# A nanobody on the helical face of a plant 14-3-3 protein

The surface this nanobody covered, on a plant 14-3-3 domain-containing protein, was built from helices. It combined a largely hydrophobic stretch, rich in aromatic side chains, with a neighboring cluster of charged and polar residues. All structures and changes in binding described here came from computation, and none was observed in an experiment.

Target sequence: MASSTKERENFVYTAKLAEQAERYEEMVDAMKNVAKLNVELTVEERNLLSVGYKNVVGARRASWRILSSIEQKEESKGNDVSVKRIKEYRNKVESELSNICTDIMTVIDEHLIPSCSGGEPSVFFYKMKGDYYRYLAEFKSGDERKEAADQSMKAYQVFFYLFVCFEAS

Starting nanobody: QVQLVESGGGLVQAGGSLRLSCGASGTSLIIYLMGWYRQASGKQRELVASILYLGKTVYADSVKGRFTISRDNAKNTVYLQMNSLKPEDTAVYYCKASIIEYDDVLDYWGQGTQVTVSS

Backbone model:
Amino acid sequence: MASSTKERENFVYTAKLAEQAERYEEMVDAMKNVAKLNVELTVEERNLLSVGYKNVVGARRASWRILSSIEQKEESKGNDVSVKRIKEYRNKVESELSNICTDIMTVIDEHLIPSCSGGEPSVFFYKMKGDYYRYLAEFKSGDERKEAADQSMKAYQVFFYLFVCFEAS
Amino acid sequence: QVQLVESGGGLVQAGGSLRLSCGASGTSLIIYLMGWYRQASGKQRELVASILYLGKTVYADSVKGRFTISRDNAKNTVYLQMNSLKPEDTAVYYCKASIIEYDDVLDYWGQGTQVTVSS
């Protein structure tokens, strides 16, 4: 028990250093190790986790928008070879986006929500689930986009319900 | 921009009923979390009732069984039916619409309508 407290402090310190060094994948890895301890996160730890993932996913969301814009431009010019090359690269970025979103939603479902005593911490994580399902919907199409949008809506409804329930009490 | 307009407030005797309405211009309320809040003189604003976009409702304990929140999507309007009114229900009642846009929760408030319950 005492060693897990020291271990936790070390991970949090690593996450803070990684943030300052702009090494966001390592920041995320450190905060995932905190989550895997299956303890209720503090406000600071939740924010570090959120900042880490927001930066990791944000970089890919920005790349995706740029590549999508370039793809549309080349398509309007009829440059089929360029469009194919851009699409292949965009697909690589989309794969990374899918992995990041699935990763955080898995961490939330398996470690974070189960370790909440309820209240504000669980509200935070249901909002996160809504956000990352929404990010999936930004680049998915067809049935996958609809499913992601539906899951985002469901997560946000849980978020609002919990939030309103606390206001009512 | 969402603009909310409350109506239906007024003076009513204890035991009476009022129906508050909240309408919107500029957007459809169907995708919003809608709520009624009230603020009595000298007190903090408190939640009265809320209705989620899938129809689930939440009530403060002090009004449960007496007040009913409902939504009419065709009229783009949310209602608060207030029955068995008590003097302690006297307050300014506000309509609130909440939505998540981008990464933020955005709240829009009406200007409020006065409800006064006399004994």

Residues were numbered sequentially along each chain, not by an antibody scheme. Each mutant was built on, and compared with, the working design, meaning the best one up to that point.

## CDR2 and CDR3 on the aromatic stretch

The first mutant was Lys56→Arg in the binder's CDR2, where the lysine lay against target Tyr161. Predicted affinity rose, and this became the working design. Arginine kept the contact and added a hydrogen bond to the tyrosine; its broad, flat guanidinium group may also have suited the ring.

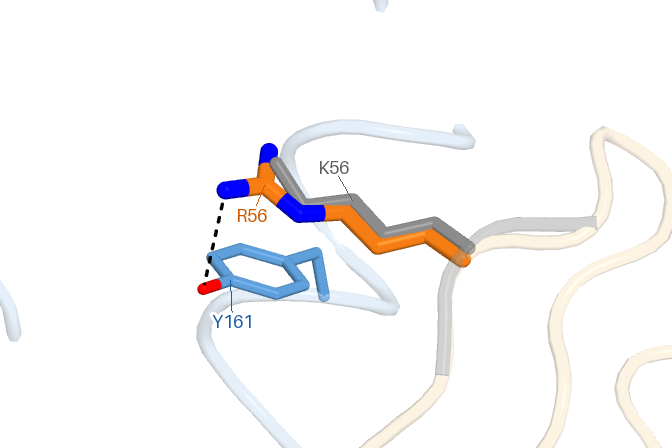
Lys56→Arg beside target Tyr161, with the old side chain in gray, the new one in orange and target residues in blue. In every panel, a dashed line is a polar contact in that particular model; a bond that most other predictions lack is treated as absent in the text.

Arg56→Thr + Ile100→Tyr replaced that arginine along with a CDR3 isoleucine nestled against target Tyr156, Phe159 and Phe160. The pair was predicted to be severely deleterious, and no reliable binding mode emerged. Threonine may have been too short or tyrosine too bulky, but their effects could not be separated.

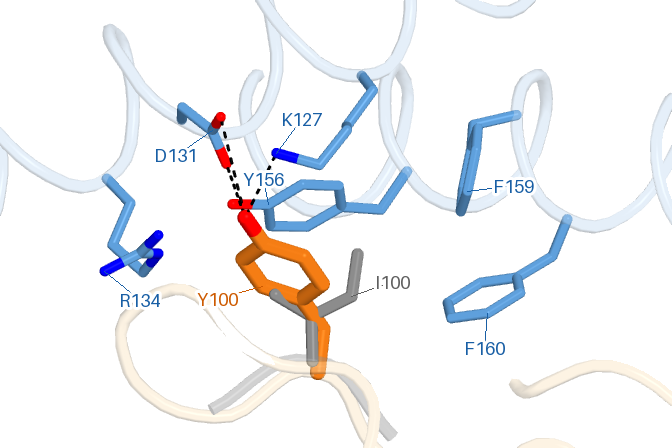
Ile100→Tyr with target Tyr156, Phe159, Phe160 and nearby charged residues.

In Ser50→Phe + Val105→Tyr, the binder's serine had touched target Val164, and its valine had touched Phe159. Predicted affinity fell sharply, and the nanobody could not be placed with confidence. One or both rings probably demanded more room than the interface offered.

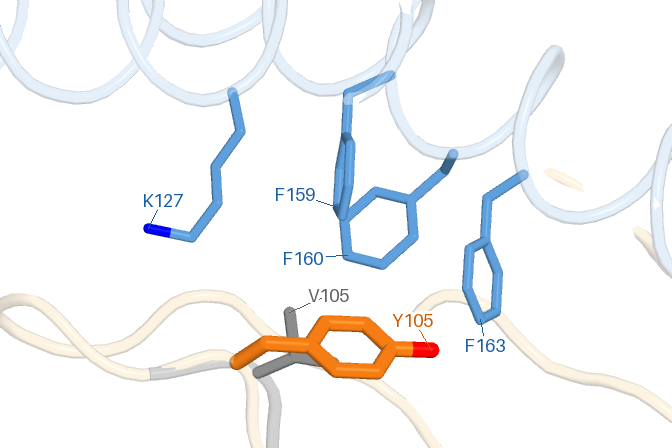
Val105→Tyr near target Lys127, Phe159, Phe160 and Phe163.

Leu54→Thr changed a CDR2 residue resting on target Gln157. It was predicted to strengthen binding and was carried forward. Threonine still met Gln157, while binder Asp103, over in CDR3, gained a salt bridge to the target's Lys54. A small polar side chain plausibly suited the glutamine better than leucine had.

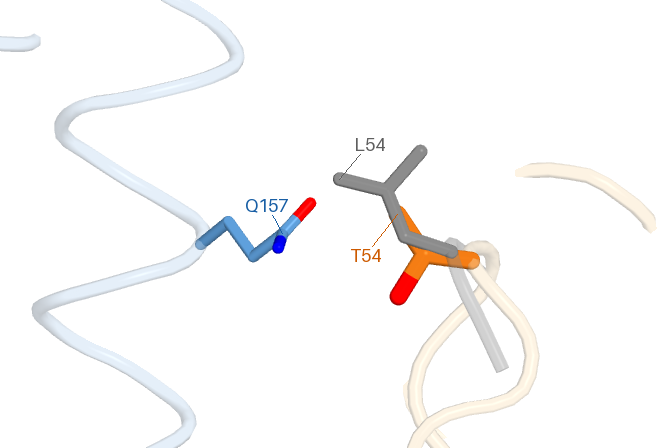
Leu54→Thr beside target Gln157.

Ile99→Leu altered a CDR3 residue that only grazed target Phe160. This mutant scored below the working design. Leucine grazed the same ring, so the contacts offered no explanation.

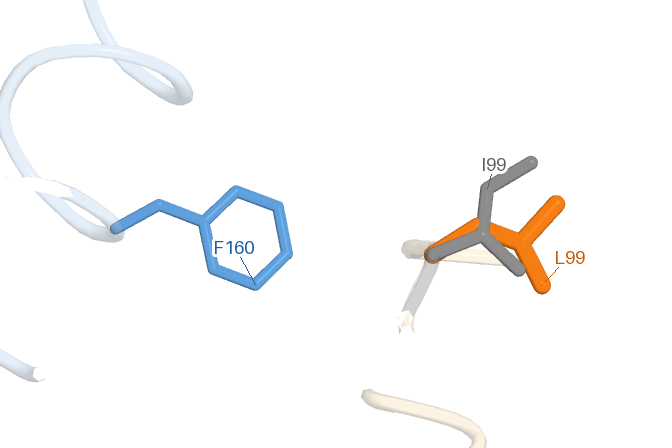
Ile99→Leu near target Phe160.

## Around Gln157 and the charged cluster

Thr54→Arg returned to the binder position lying against target Gln157. Predicted affinity fell. Arginine maintained that contact, but binder Leu52 lost its own with the glutamine, suggesting that the long side chain disturbed the local fit.

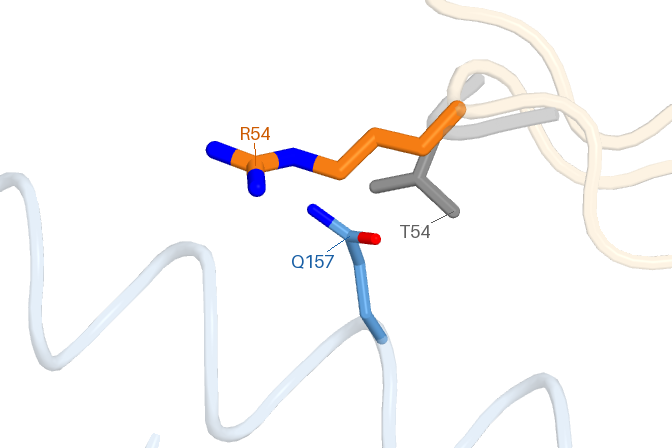
Thr54→Arg beside target Gln157.

Next came Tyr53→Asp + Asp103→Asn. Binder Tyr53 had packed against target Met153 and hydrogen-bonded to its backbone. Asp103 had formed salt bridges with target Lys54 and Arg134, a backbone hydrogen bond with Lys127 and a hydrogen bond with Tyr135, while sitting near the like-charged Asp131.

The combination was predicted to weaken binding. Asp53 merely brushed Gln157, which binder Leu52 no longer touched, and Asn103 hydrogen-bonded to Lys127, Arg134 and Tyr135 without salt bridges. Lost packing, lost charge or both could have been responsible.

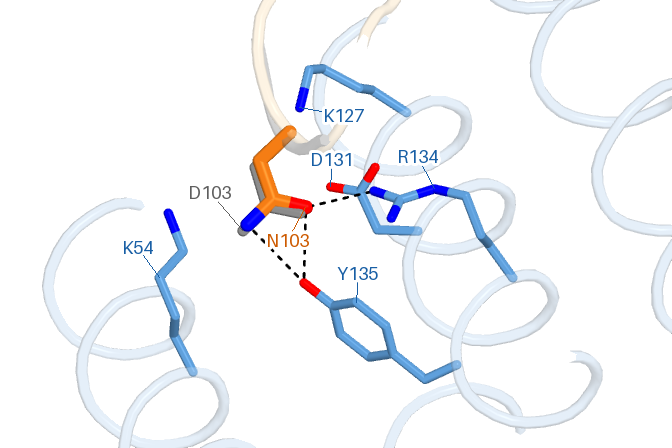
Asp103→Asn among target Lys54, Lys127, Asp131, Arg134 and Tyr135.

Leu52→Phe + Val105→Asn changed the binder leucine touching target Gln157 and Tyr161, and the valine touching Phe159. The mutant scored far below the working design. The nanobody adopted a different pose, in which neither new residue held a stable contact. Crowding at 52 and burial of an amide at 105 were both plausible causes.

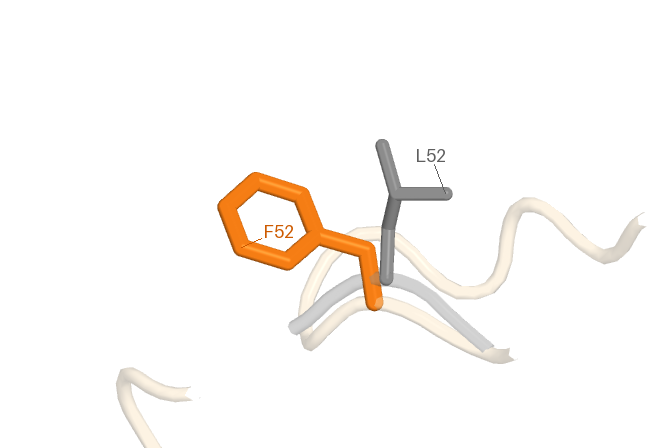
Leu52→Phe, with the old binder laid onto the new pose and no target residue near enough to draw.

Thr54→Val exchanged the hydroxyl of the binder threonine beside target Gln157 for a methyl group. It was predicted to be deleterious, although valine still touched the glutamine. Since the two side chains were nearly identical in shape, polarity seemed to matter here. Together with leucine and arginine, this pointed to a preference for a residue both small and polar.

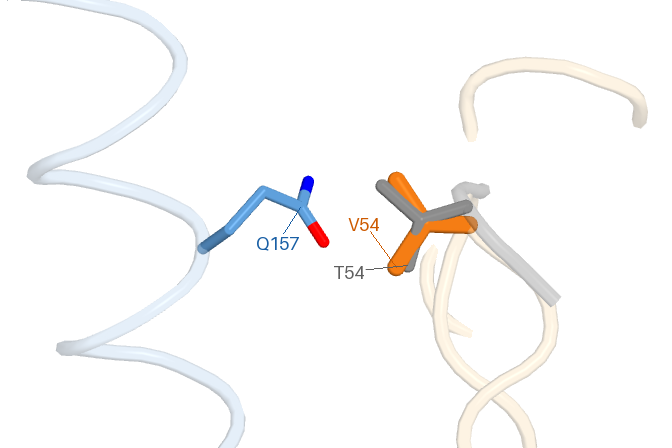
Thr54→Val beside target Gln157.

## Tyr161, Phe160 and their surroundings

Arg56→Gly removed the binder side chain that lay on target Tyr161 and hydrogen-bonded to it. Predicted affinity fell steeply. Glycine made no lasting contact, and CDR3 also suffered: Tyr102 lost its backbone hydrogen bond to target Arg134, and Asp103 its salt bridge to target Lys54. A long side chain at 56 may have steadied the whole binder, though glycine could also have loosened the loop.

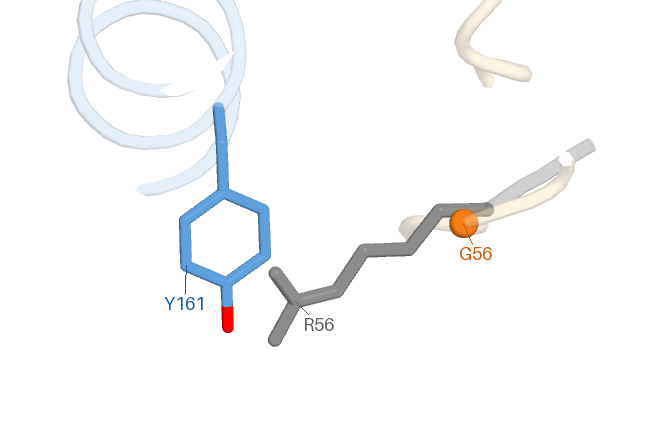
Arg56→Gly beside target Tyr161.

Val58→Met replaced a CDR2 valine tucked against target Tyr161, Val164 and Cys165. The substitution was predicted to weaken binding greatly, and the complex had no dependable arrangement. Methionine was hydrophobic too, so the likely problem was its length in a space fitted to valine.

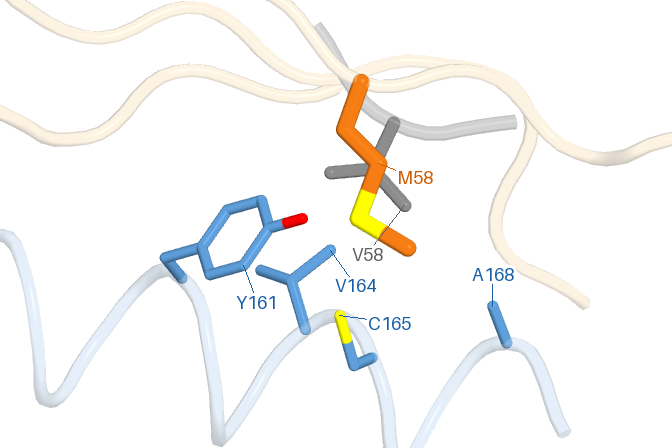
Val58→Met among target Tyr161, Val164, Cys165 and Ala168.

Ile99→Thr + Asp103→Glu combined the binder position skimming target Phe160 with the aspartate bridging target Lys54 and Arg134. Predicted affinity fell. Thr99 still skimmed the ring, while the longer Glu103 traded Lys54 for Arg61, kept its bonds to Lys127, Arg134 and Tyr135, and packed against that tyrosine. These contacts did not explain the decline, but the earlier Ile99→Leu result made position 99 a reasonable suspect.

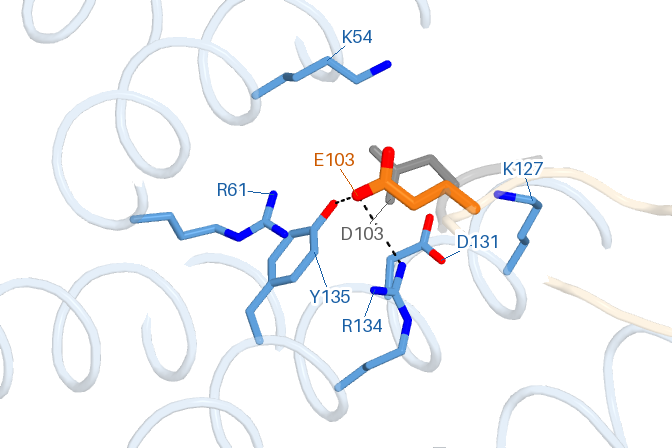
Asp103→Glu with target Lys54, Arg61, Arg134, Tyr135 and their neighbors.

In CDR1, Leu33→Asn changed a residue packed against target Phe160. This was predicted to be highly deleterious, leaving the nanobody's position uncertain. Asparagine was similar in size, but its amide probably paid a price for leaving water to face a hydrophobic surface.

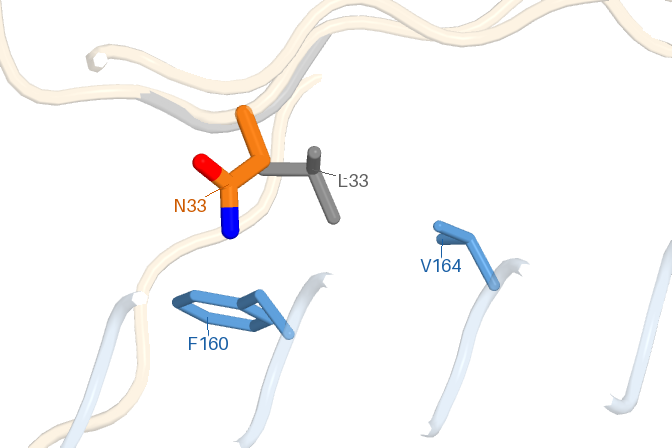
Leu33→Asn near target Phe160 and Val164, with the mutant laid onto the earlier design's pose.

## From Met153 and Arg134 to Val164

Tyr53→Leu replaced the binder ring that touched target Met153 and hydrogen-bonded to its backbone. The substitution was predicted to be neutral and was not kept. Leucine only brushed Gln157, and binder Leu52 lost contact with that residue. The tyrosine's interactions had apparently contributed little overall.

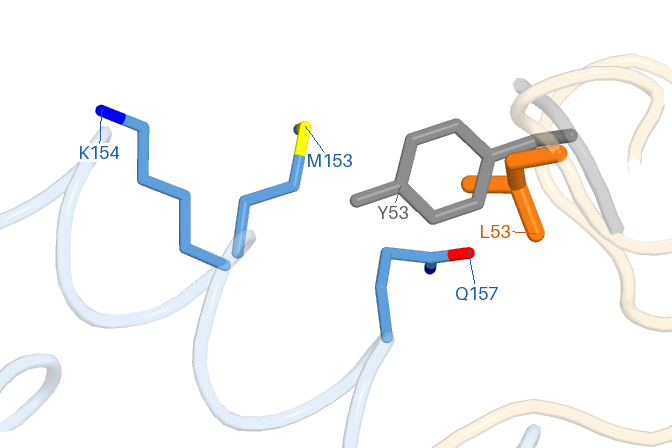
Tyr53→Leu near target Met153, Lys154 and Gln157.

Arg56→Lys + Tyr102→Asp restored the binder's original residue against target Tyr161 and changed the tyrosine whose backbone bonded to Arg134. The mutant scored about level with the working design, which stayed in place. Lysine packed on Tyr161 without a hydrogen bond, and Asp102 retained the backbone bond, which needed no particular side chain. Aspartate may have offset a small cost of lysine, but it was never tested alone.

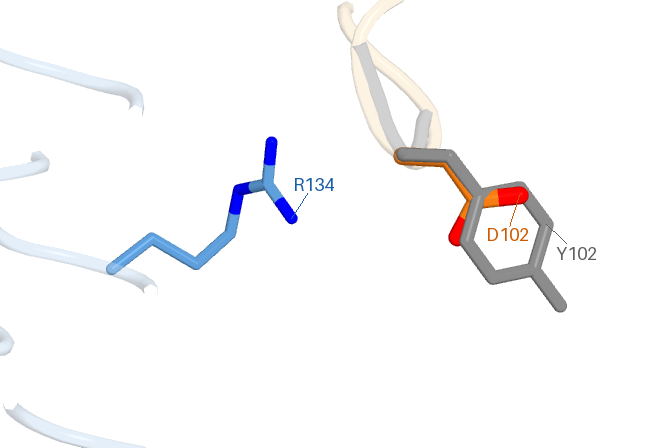
Tyr102→Asp near target Arg134.

Ser50→Leu enlarged the binder residue touching target Val164. Predicted affinity fell a long way. Leucine reached both Tyr161 and Val164, but the pose shifted: CDR1 gained contacts with target Met153 and Gln157, while framework residues Tyr37 and Leu47 lost theirs with Glu167. The extra bulk seemed to lever the framework away, consistent with the earlier mutant containing Phe50.

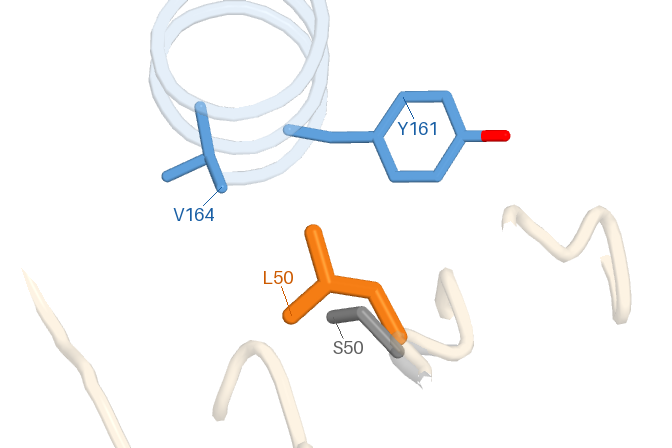
Ser50→Leu near target Tyr161 and Val164, with the old binder laid onto the new pose.

## The polar cluster and the Met153 end of the helix

Asp103→Thr removed the binder charge that paired with target Lys54 and Arg134 and lay near Asp131. Predicted affinity was essentially unchanged, and the aspartate was retained. Threonine kept the backbone bond to Lys127 and packed on Asp131 and Tyr135. Binder Tyr102 gained a hydrogen bond to target Arg61 and packing with Arg61 and Arg134, while Leu52 left Gln157. The new contacts and relief from repulsion may have balanced the lost salt bridges.

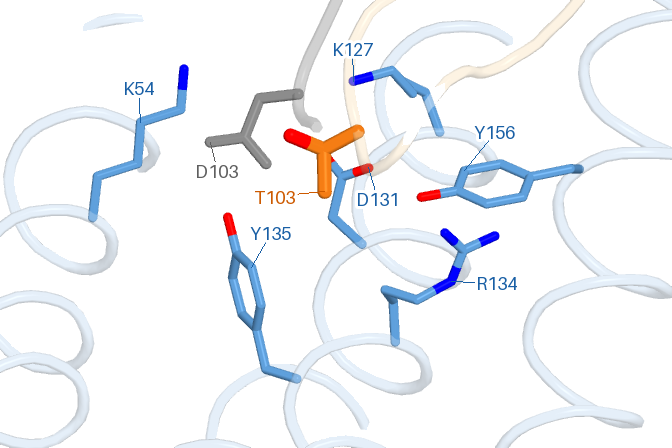
Asp103→Thr among target Lys54, Lys127, Asp131, Arg134, Tyr135 and Tyr156.

Tyr53→Trp + Tyr102→His changed the binder tyrosines that contacted target Met153 and Arg134, respectively. The pair was predicted to be beneficial and became the working design. Trp53 spread across Met153, Tyr156, Gln157 and Phe160, whereas His102 hardly reached Arg134. Binder Ile31 gained contact with Met153 and Val105 with Phe160, while Arg56 lost its hydrogen bond to Tyr161. The indole's broader coverage was a plausible reason for the gain, although neither substitution was tested alone.

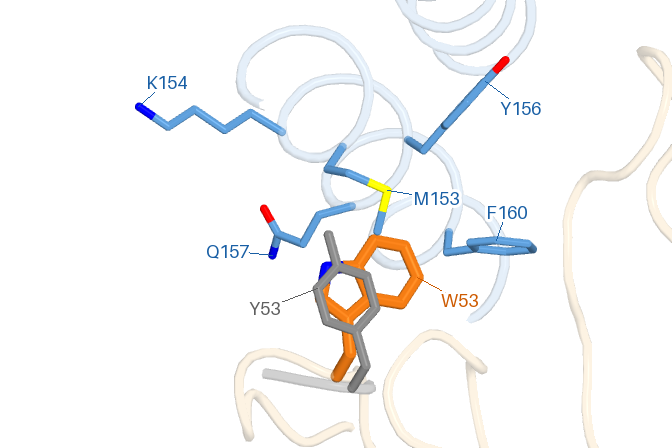
Tyr53→Trp with target Met153, Lys154, Tyr156, Gln157 and Phe160.

## What this surface asked of a binder

The best design carried Tyr53→Trp + Leu54→Thr + Lys56→Arg + Tyr102→His. Its predicted affinity was far above that of the starting nanobody, and its interface was modelled with confidence.

Final nanobody: QVQLVESGGGLVQAGGSLRLSCGASGTSLIIYLMGWYRQASGKQRELVASILWTGRTVYADSVKGRFTISRDNAKNTVYLQMNSLKPEDTAVYYCKASIIEHDDVLDYWGQGTQVTVSS

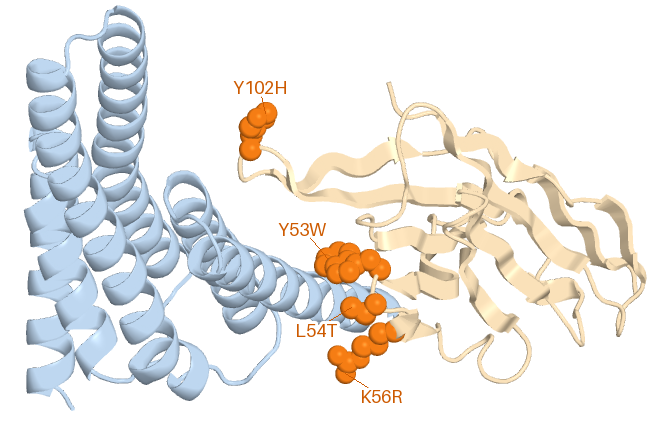
The final complex, with the target in pale blue, the binder in pale orange and side chains that differ from the start as orange spheres.

The predictions favored close-fitting coverage of the target helix from Met153 to Ala168. On the binder, that meant hydrophobic Leu33 against Phe160, compact Val58 against Tyr161, Val164 and Cys165, and small Ser50 against Val164. Leu52, Ile100 and Val105 also lined this surface, but were changed only in pairs, so their individual needs remained uncertain. Framework Tyr37 and Leu47, never substituted, held the Glu167 end.

At the edges, the predictions favored a small polar residue at binder position 54 and a long one, preferably arginine, at 56. Tryptophan at 53 did well in combination with His102, and isoleucine was preferred at 99 despite its slight contact. The target's charged cluster seemed more forgiving, accepting either aspartate or threonine at binder position 103.

The changes to avoid, on these predictions, were added bulk at binder positions 50 and 58, a polar amide at 33 and loss of the side chain at 56.